Substitutions in a minibinder against a nucleotidyltransferase domain-containing protein

The target was a nucleotidyltransferase domain-containing protein, possibly a single domain of it.

Target sequence: MLGAFLDNPVREFGWKELSVKLKLGPPSTKKYIDELKKEGIIEEKKFGARSLYRANRENRKFRLFMTFDMAFKIESSGLLEFLNRSYGYPAILLFGSYSTGEAVEGSDIDIAVVSESKKDVNIEDFEKKIGKEIQLFRFNKEEFGRLRKKNPSLYDGLRNGIVLSGRLDVS

Starting binder sequence: MEQQRKLLKQMLELAELLAEAFQMERELREKEEEATEEEREELREEYQKKREFVDKAFKRMDELKKEE

Co-folded model of the target and the binder:
Amino acid sequence: MLGAFLDNPVREFGWKELSVKLKLGPPSTKKYIDELKKEGIIEEKKFGARSLYRANRENRKFRLFMTFDMAFKIESSGLLEFLNRSYGYPAILLFGSYSTGEAVEGSDIDIAVVSESKKDVNIEDFEKKIGKEIQLFRFNKEEFGRLRKKNPSLYDGLRNGIVLSGRLDVS
Amino acid sequence: MEQQRKLLKQMLELAELLAEAFQMERELREKEEEATEEEREELREEYQKKREFVDKAFKRMDELKKEE
Repeated sequence: MLGAFLDNPVREFGWKELSVKLKLGPPSTKKYIDELKKEGIIEEKKFGARSLYRANRENRKFRLFMTFDMAFKIESSGLLEFLNRSYGYPAILLFGSYSTGEAVEGSDIDIAVVSESKKDVNIEDFEKKIGKEIQLFRFNKEEFGRLRKKNPSLYDGLRNGIVLSGRLDVS
Repeated sequence: MEQQRKLLKQMLELAELLAEAFQMERELREKEEEATEEEREELREEYQKKREFVDKAFKRMDELKKEE
């Protein structure tokens, strides 16, 4: 339902296509679409007698849903548990386009781990579960601290990201 | 039908609360950067309470999505 627009934020859907995808009768499909339109989460575009619906990517509620839907997928995949065991319960952050709710179909998931461990891990099983590629960034405390000068944009992105697990200590 | 609309509104409400909680966590982290040692202890307690709320909210979101 809302997930169709979150998974396909630039795609246009027909009314009938949504009815089949949602497994709803025509009156129920219309009510759901009308509610999403009322909240500003989707937009309607008319082509003659037909309507096409798409995500309103500028809508704050849509962006919040994208961010938290992805955070939930990450948590329920078991990735956070795996990273915690692998890196000794580090700070784990979601940042980048998913953390701002601006991702598109081809966007990678940006995850950072702040840990003193240099262990290499294989996260392919979690990428398959989630259905998206994950860019895993690893920093120790010294490297993270140096980002403030070396790459302020990345540093700000990480500090303003979503803490999925642990605690981000910047002191 | 009415149940589906109710579920959508609950999910919207929860997303708003999570956004507020994450914003407060960021603000608490910023305050800790400039805080004295005594102030940091108080801020860490406040941070822990917000973190507990976030954890409960994720579990609630999981339950709502499974009903869908």

All structures and outcomes here were computed, and no affinity was measured.

The first variant was R5I, in the binder's first helix, where Arg5 had sat close to the target's Lys31, a residue of the same charge. According to the prediction, the R5I variant bound the target far better than the starting design. Ile5 packed against Lys31, Tyr32 and Glu35, while the binder's Leu8 reached Tyr32, Lys9 reached Glu35 and Met61 reached Phe72. Leu12 lost its contact with the target's Lys61. Isoleucine probably both removed a repulsion and gave the aromatic ring and the aliphatic stems of these target side chains something nonpolar to rest on. R5I became the parent, the best design so far, on which further substitutions were made.

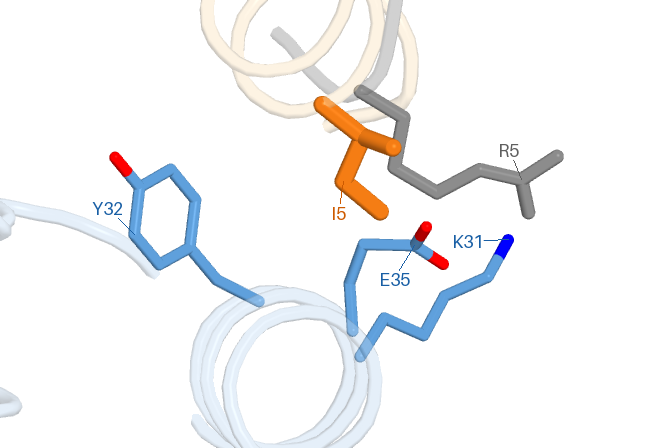
R5I beside the target's Lys31, Tyr32 and Glu35, with the old side chain in gray, the new one in orange and target residues in blue. Dashes in these pictures mark polar contacts in a single prediction; the text follows the consensus of the predictions, so the two can differ.

L18F changed a leucine further along the first helix that had rested on the target's Phe68. Its predicted affinity, set against the parent, came out ahead. Phe18 kept Phe68 and extended to Ala71 and Ile162. The packing around Phe68 also shifted, with the binder's Leu14, Ala15 and Phe58 gaining contact and Ala19 and Phe22 losing it, and Tyr47 gave up a hydrogen bond to the backbone of the target's Gly166. The larger ring seemed to span this hydrophobic patch more fully than leucine had. L18F was carried forward.

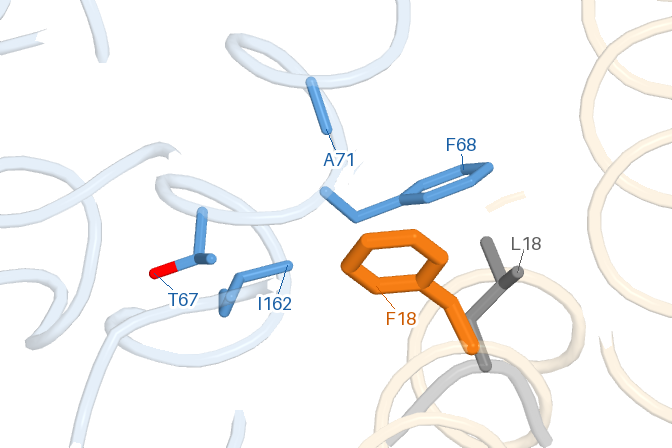
L18F with the target's Thr67, Phe68, Ala71 and Ile162.

M1N/D62M altered both the binder's N-terminus, where Met1 had lain against the target's Ser28 and Lys31, and its second helix, where Asp62 had touched Phe72. Introducing the pair sharply lowered the predicted affinity. Asn1 only grazed Leu24 and Ser28, whereas Met62 kept Phe72 and added Glu75. The binder's Ile5 and Lys9 both lost the target's Glu35, in the latter case breaking a salt bridge, and Met61 lost Phe65. A short polar residue at the terminus may have loosened that end of the interface, but the effects of the two substitutions could not be separated. The parent was retained.

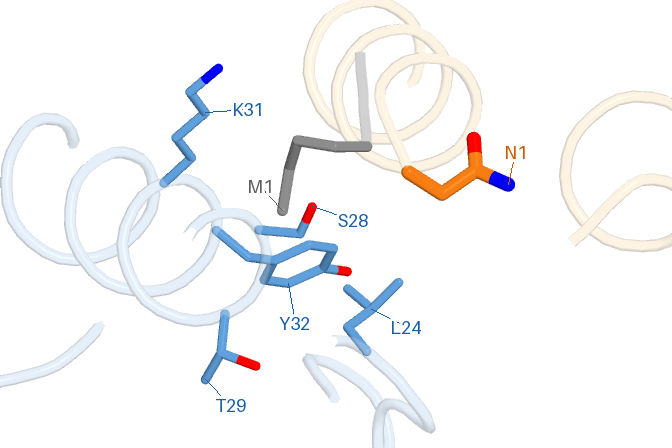
M1N near the target's Leu24, Ser28, Lys31 and Tyr32.

Y47Q replaced a tyrosine in the second helix that had packed against the target's Arg167. In the prediction, this variant bound essentially no differently from the parent. Gln47 made only marginal contact with Arg167, and the binder's Arg44 now packed against that residue. An aromatic ring can be a good partner for arginine, but here it either contributed little or was compensated by Arg44. Tyr47 stayed.

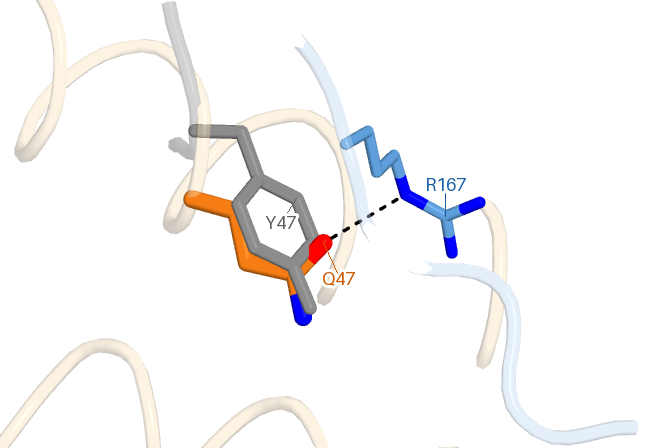
Y47Q beside the target's Arg167.

A15Y put a large aromatic residue in the first helix, where Ala15 had sat against the target's Phe65 and Phe68. Compared with the parent, its computed affinity came out far behind. Tyr15 touched both phenylalanines, reached Leu2 and Asp69, and formed a hydrogen bond with Asp69. The binder's Glu16 gained a salt bridge to Lys61 and contact with Phe65, but also came near the like-charged Glu39. Toward the N-terminus, Gln4 lost the target's Tyr32, Ile5 lost Glu35, and the salt bridge from Lys9 to Glu35 broke. The tyrosine was probably too bulky for a site where the helix lay close to the target, so that its new contacts came at the cost of the helix's seating. It was not kept.

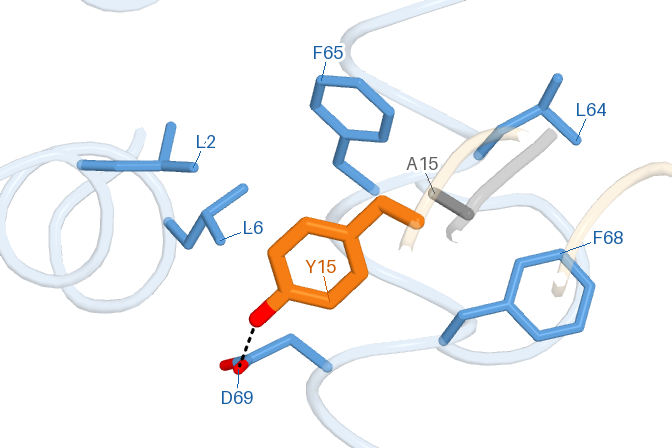
A15Y among the target's Leu2, Phe65, Phe68 and Asp69.

R40H/F58K changed two residues of the second helix. Arg40 had formed a hydrogen bond with the target's Ser171, and Phe58 had packed against Phe68, Ala71, Phe72 and Glu75. Together the substitutions greatly reduced the predicted affinity. The variant could not be placed reliably on the target, so there were no new contacts to interpret. Putting a charged lysine on a largely hydrophobic patch was a plausible cause, although the change at Arg40 could also have contributed. The parent was unchanged.

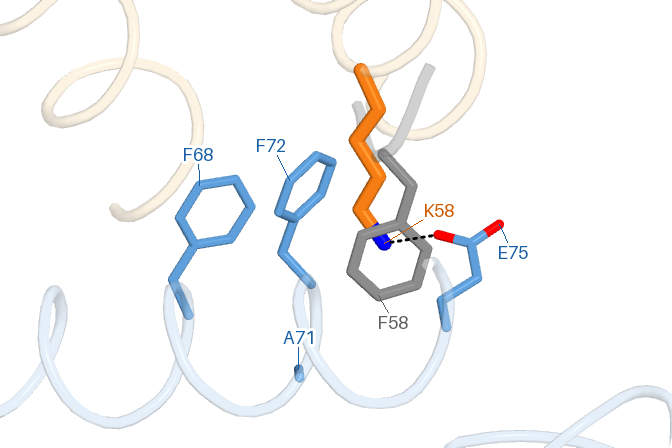
F58K with the target's Phe68, Ala71, Phe72 and Glu75.

L8S/F58M changed one residue in each helix. Leu8 had lain against the target's Tyr32, Glu35 and Leu36, and Phe58 against the patch around Phe68 and Phe72. The variant was predicted to bind far worse than the parent. Its position on the target was again uncertain. Serine offers little of leucine's nonpolar surface, and methionine, although hydrophobic, lacks the flat, rigid face of phenylalanine. Either loss, or both, might have been responsible, and neither substitution was kept.

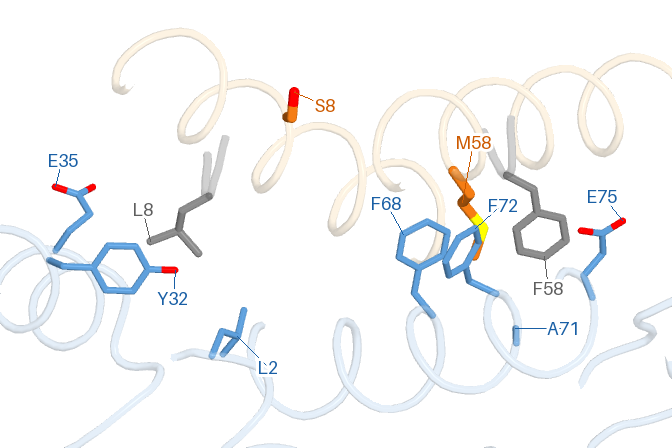
L8S/F58M laid onto the parent's pose, with the target's Tyr32, Glu35, Phe68, Ala71, Phe72 and Glu75.

F22Q/K66A replaced Phe22 in the first helix, which had touched the target's Gly161 and Ile162, and Lys66 in the second, which had made no consistent contact. The modelled affinity came out ahead of the parent's. Gln22 still packed against Ile162 and added a hydrogen bond to the backbone of Val163, while Ala66 remained out of contact. The binder's Arg29 also came near the like-charged Arg159. An amide suits the exposed backbone of a strand, which offered a possible explanation, but neither substitution was tested alone and the gain belonged to the pair. Both entered the parent.

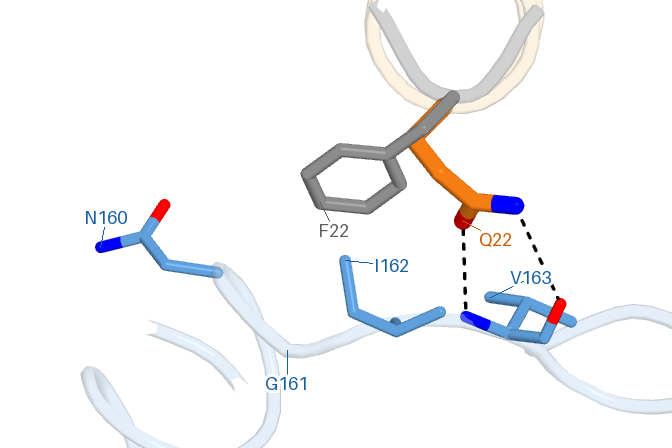
F22Q beside the target's Asn160, Gly161, Ile162 and Val163.

A57L enlarged a residue in the second helix that had only brushed the target's Phe68. Introducing it raised the binder's predicted affinity. Leu57 made the same faint contact, so the contacts did not explain the gain. Better packing between the binder's own helices was conceivable but was not shown. A57L was carried forward.

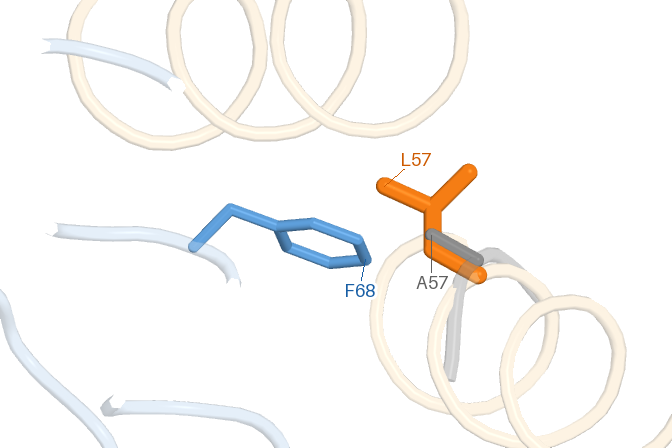
A57L near the target's Phe68.

R44I removed a positive charge from the second helix, where Arg44 had sat near the target's Arg167. By the prediction, the variant bound about as well as the parent. Ile44 made no lasting contact with the target. The same exchange at position 5 had both relieved a like-charge pairing and added packing, whereas here it did only the former, and the repulsion had probably cost little. Arg44 was retained.

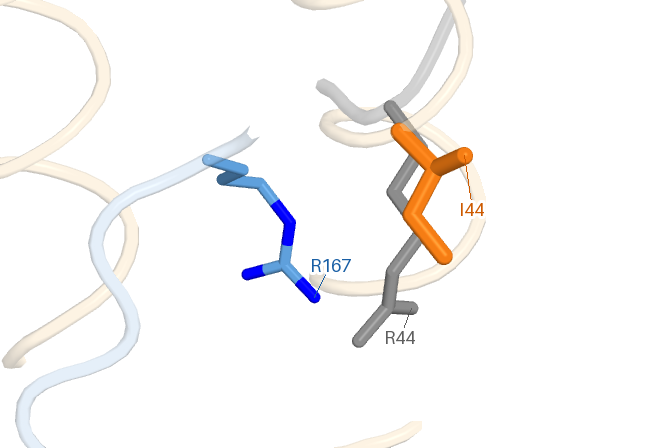
R44I near the target's Arg167.

F58H changed Phe58 alone, which in the parent still lay against the target's Phe68, Ala71, Phe72 and Glu75. Set against the parent, its predicted affinity fell far behind. His58 lost Phe68 while keeping the other contacts, and a salt bridge gained between the binder's Lys65 and the target's Asp69 did not make up the difference. The smaller, more polar ring probably covered the hydrophobic patch poorly. This result showed that position 58 was sensitive in its own right, consistent with the variants containing lysine or methionine there. Phe58 stayed.

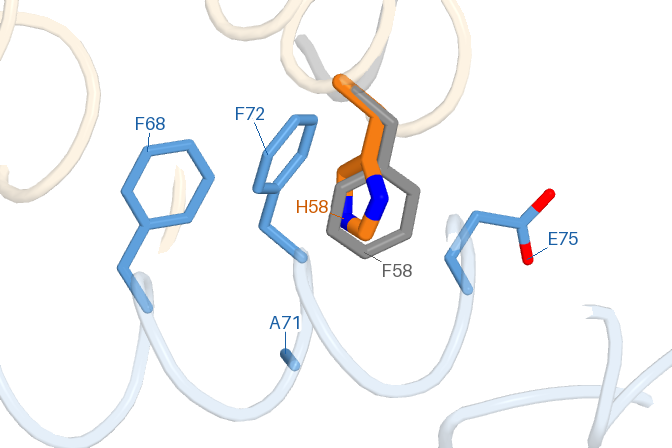
F58H with the target's Phe68, Ala71, Phe72 and Glu75.

E16G removed a side chain in the first helix that had formed a salt bridge with the target's Arg60. The substitution left the computed affinity about where it was. Gly16 had no regular contact with the target. Salt bridges exposed to water often contribute little net energy, which may have been the case here. The parent kept Glu16.

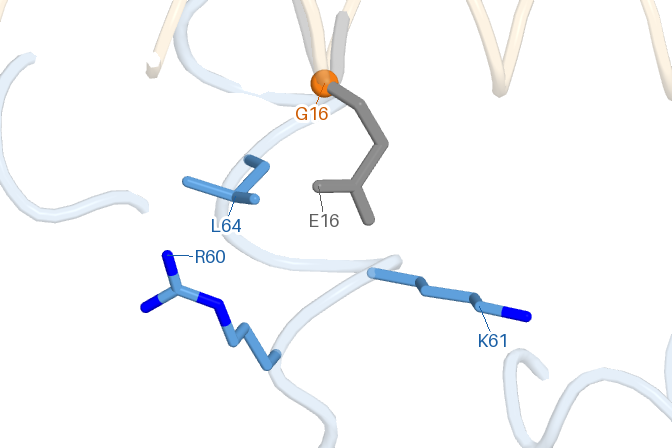
E16G near the target's Arg60, Lys61 and Leu64.

R26H/R44I combined a change at Arg26, a first-helix residue with no persistent target contact in the parent, with the replacement of Arg44 near the target's Arg167. The variant was predicted to bind much as the parent did. His26 lightly touched Arg159 and Asn160, Ile44 again stayed clear of the target, and the binder's Arg29 gained contact with Val170. These small changes appeared to be peripheral, and the pair was not adopted.

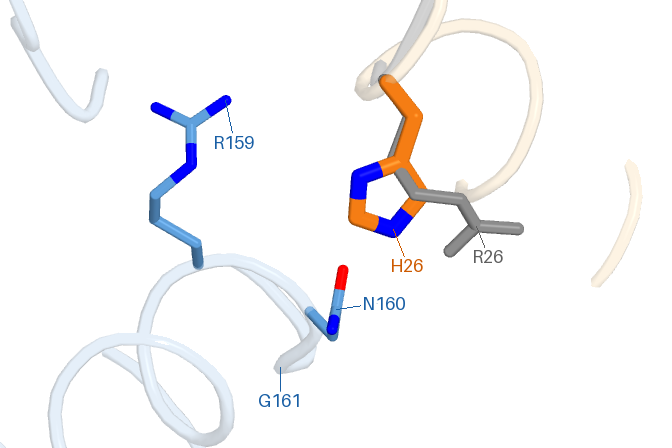
R26H, from the R26H/R44I variant, beside the target's Arg159, Asn160 and Gly161.

R26H was then made alone, replacing the same largely unengaged arginine. Its modelled affinity came out about even with the parent's. His26 packed against the target's Asn160, and Arg29 again reached Val170. Added contact with this loop apparently counted for little. With R44I also neutral alone, there was no sign that opposing effects had cancelled in the double variant. Arg26 remained.

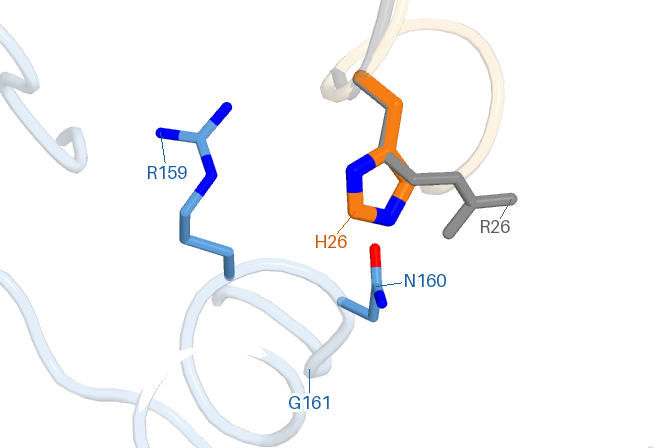
R26H alone, beside the target's Arg159, Asn160 and Gly161.

D62A shortened the second-helix aspartate that had touched the target's Phe72. Introducing it roughly preserved the predicted affinity. Ala62 still touched Phe72, and the binder's Lys65 formed a salt bridge with Asp69. The carboxylate therefore seemed dispensable. This did not settle the earlier M1N/D62M result, because a long methionine might disturb a site that tolerates alanine. Asp62 was left in place.

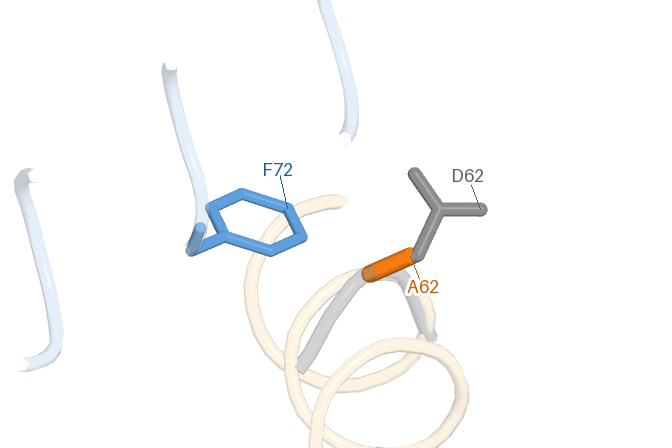
D62A beside the target's Phe72.

E2D shortened an acidic residue at the start of the first helix, where Glu2 had made only glancing contact with the target's Lys31. The prediction showed no clear difference in binding from the parent. Asp2 formed a salt bridge with Lys31, but a charge pair at a probably exposed and mobile helix end seemed to add little. It was not carried forward.

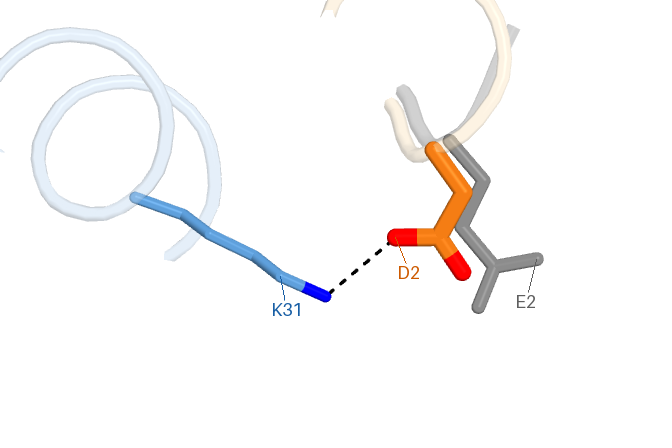
E2D beside the target's Lys31.

The best design overall was R5I/L18F/F22Q/A57L/K66A. It was predicted to bind far better than the starting design, and its interface was modelled with confidence.

Final binder sequence: MEQQIKLLKQMLELAELFAEAQQMERELREKEEEATEEEREELREEYQKKREFVDKLFKRMDELKAEE

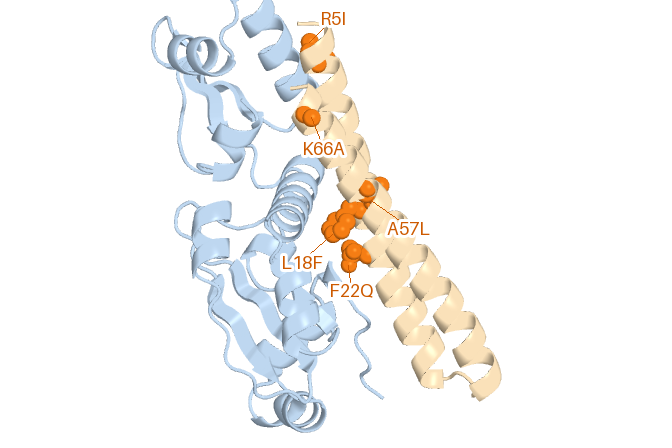
The final complex, with the target in pale blue, the binder in pale orange and the side chains that differ from the start as orange spheres.

Taken together, the predictions favored a binder that covered the target's hydrophobic surface around Phe65, Phe68, Ala71, Phe72 and Ile162 with nonpolar side chains of the appropriate size. Phenylalanine was preferred at binder positions 18 and 58, with a small residue at 15, and Met11, Leu14 and Met61 supplied further packing in the model. Leucine was favored over alanine at 57 for reasons the contacts did not reveal. Against the target's Lys31, Tyr32 and Glu35, the predictions favored a nonpolar, branched residue at position 5. Met1 and Leu8 also packed in this region and looked worth keeping, although each was changed only in a double variant. Glutamine at 22, bonded to the backbone of the target's Val163, was favored in combination with alanine at 66.

The predictions argued against a positive charge at position 5, a bulky ring at 15 and a polar replacement for Phe58. They were largely indifferent to the substitutions tried at positions 2, 16, 26, 44 and 47, and to alanine at 62. For this target, they favored well-fitted hydrophobic packing over adjustments to the surrounding charge pairs.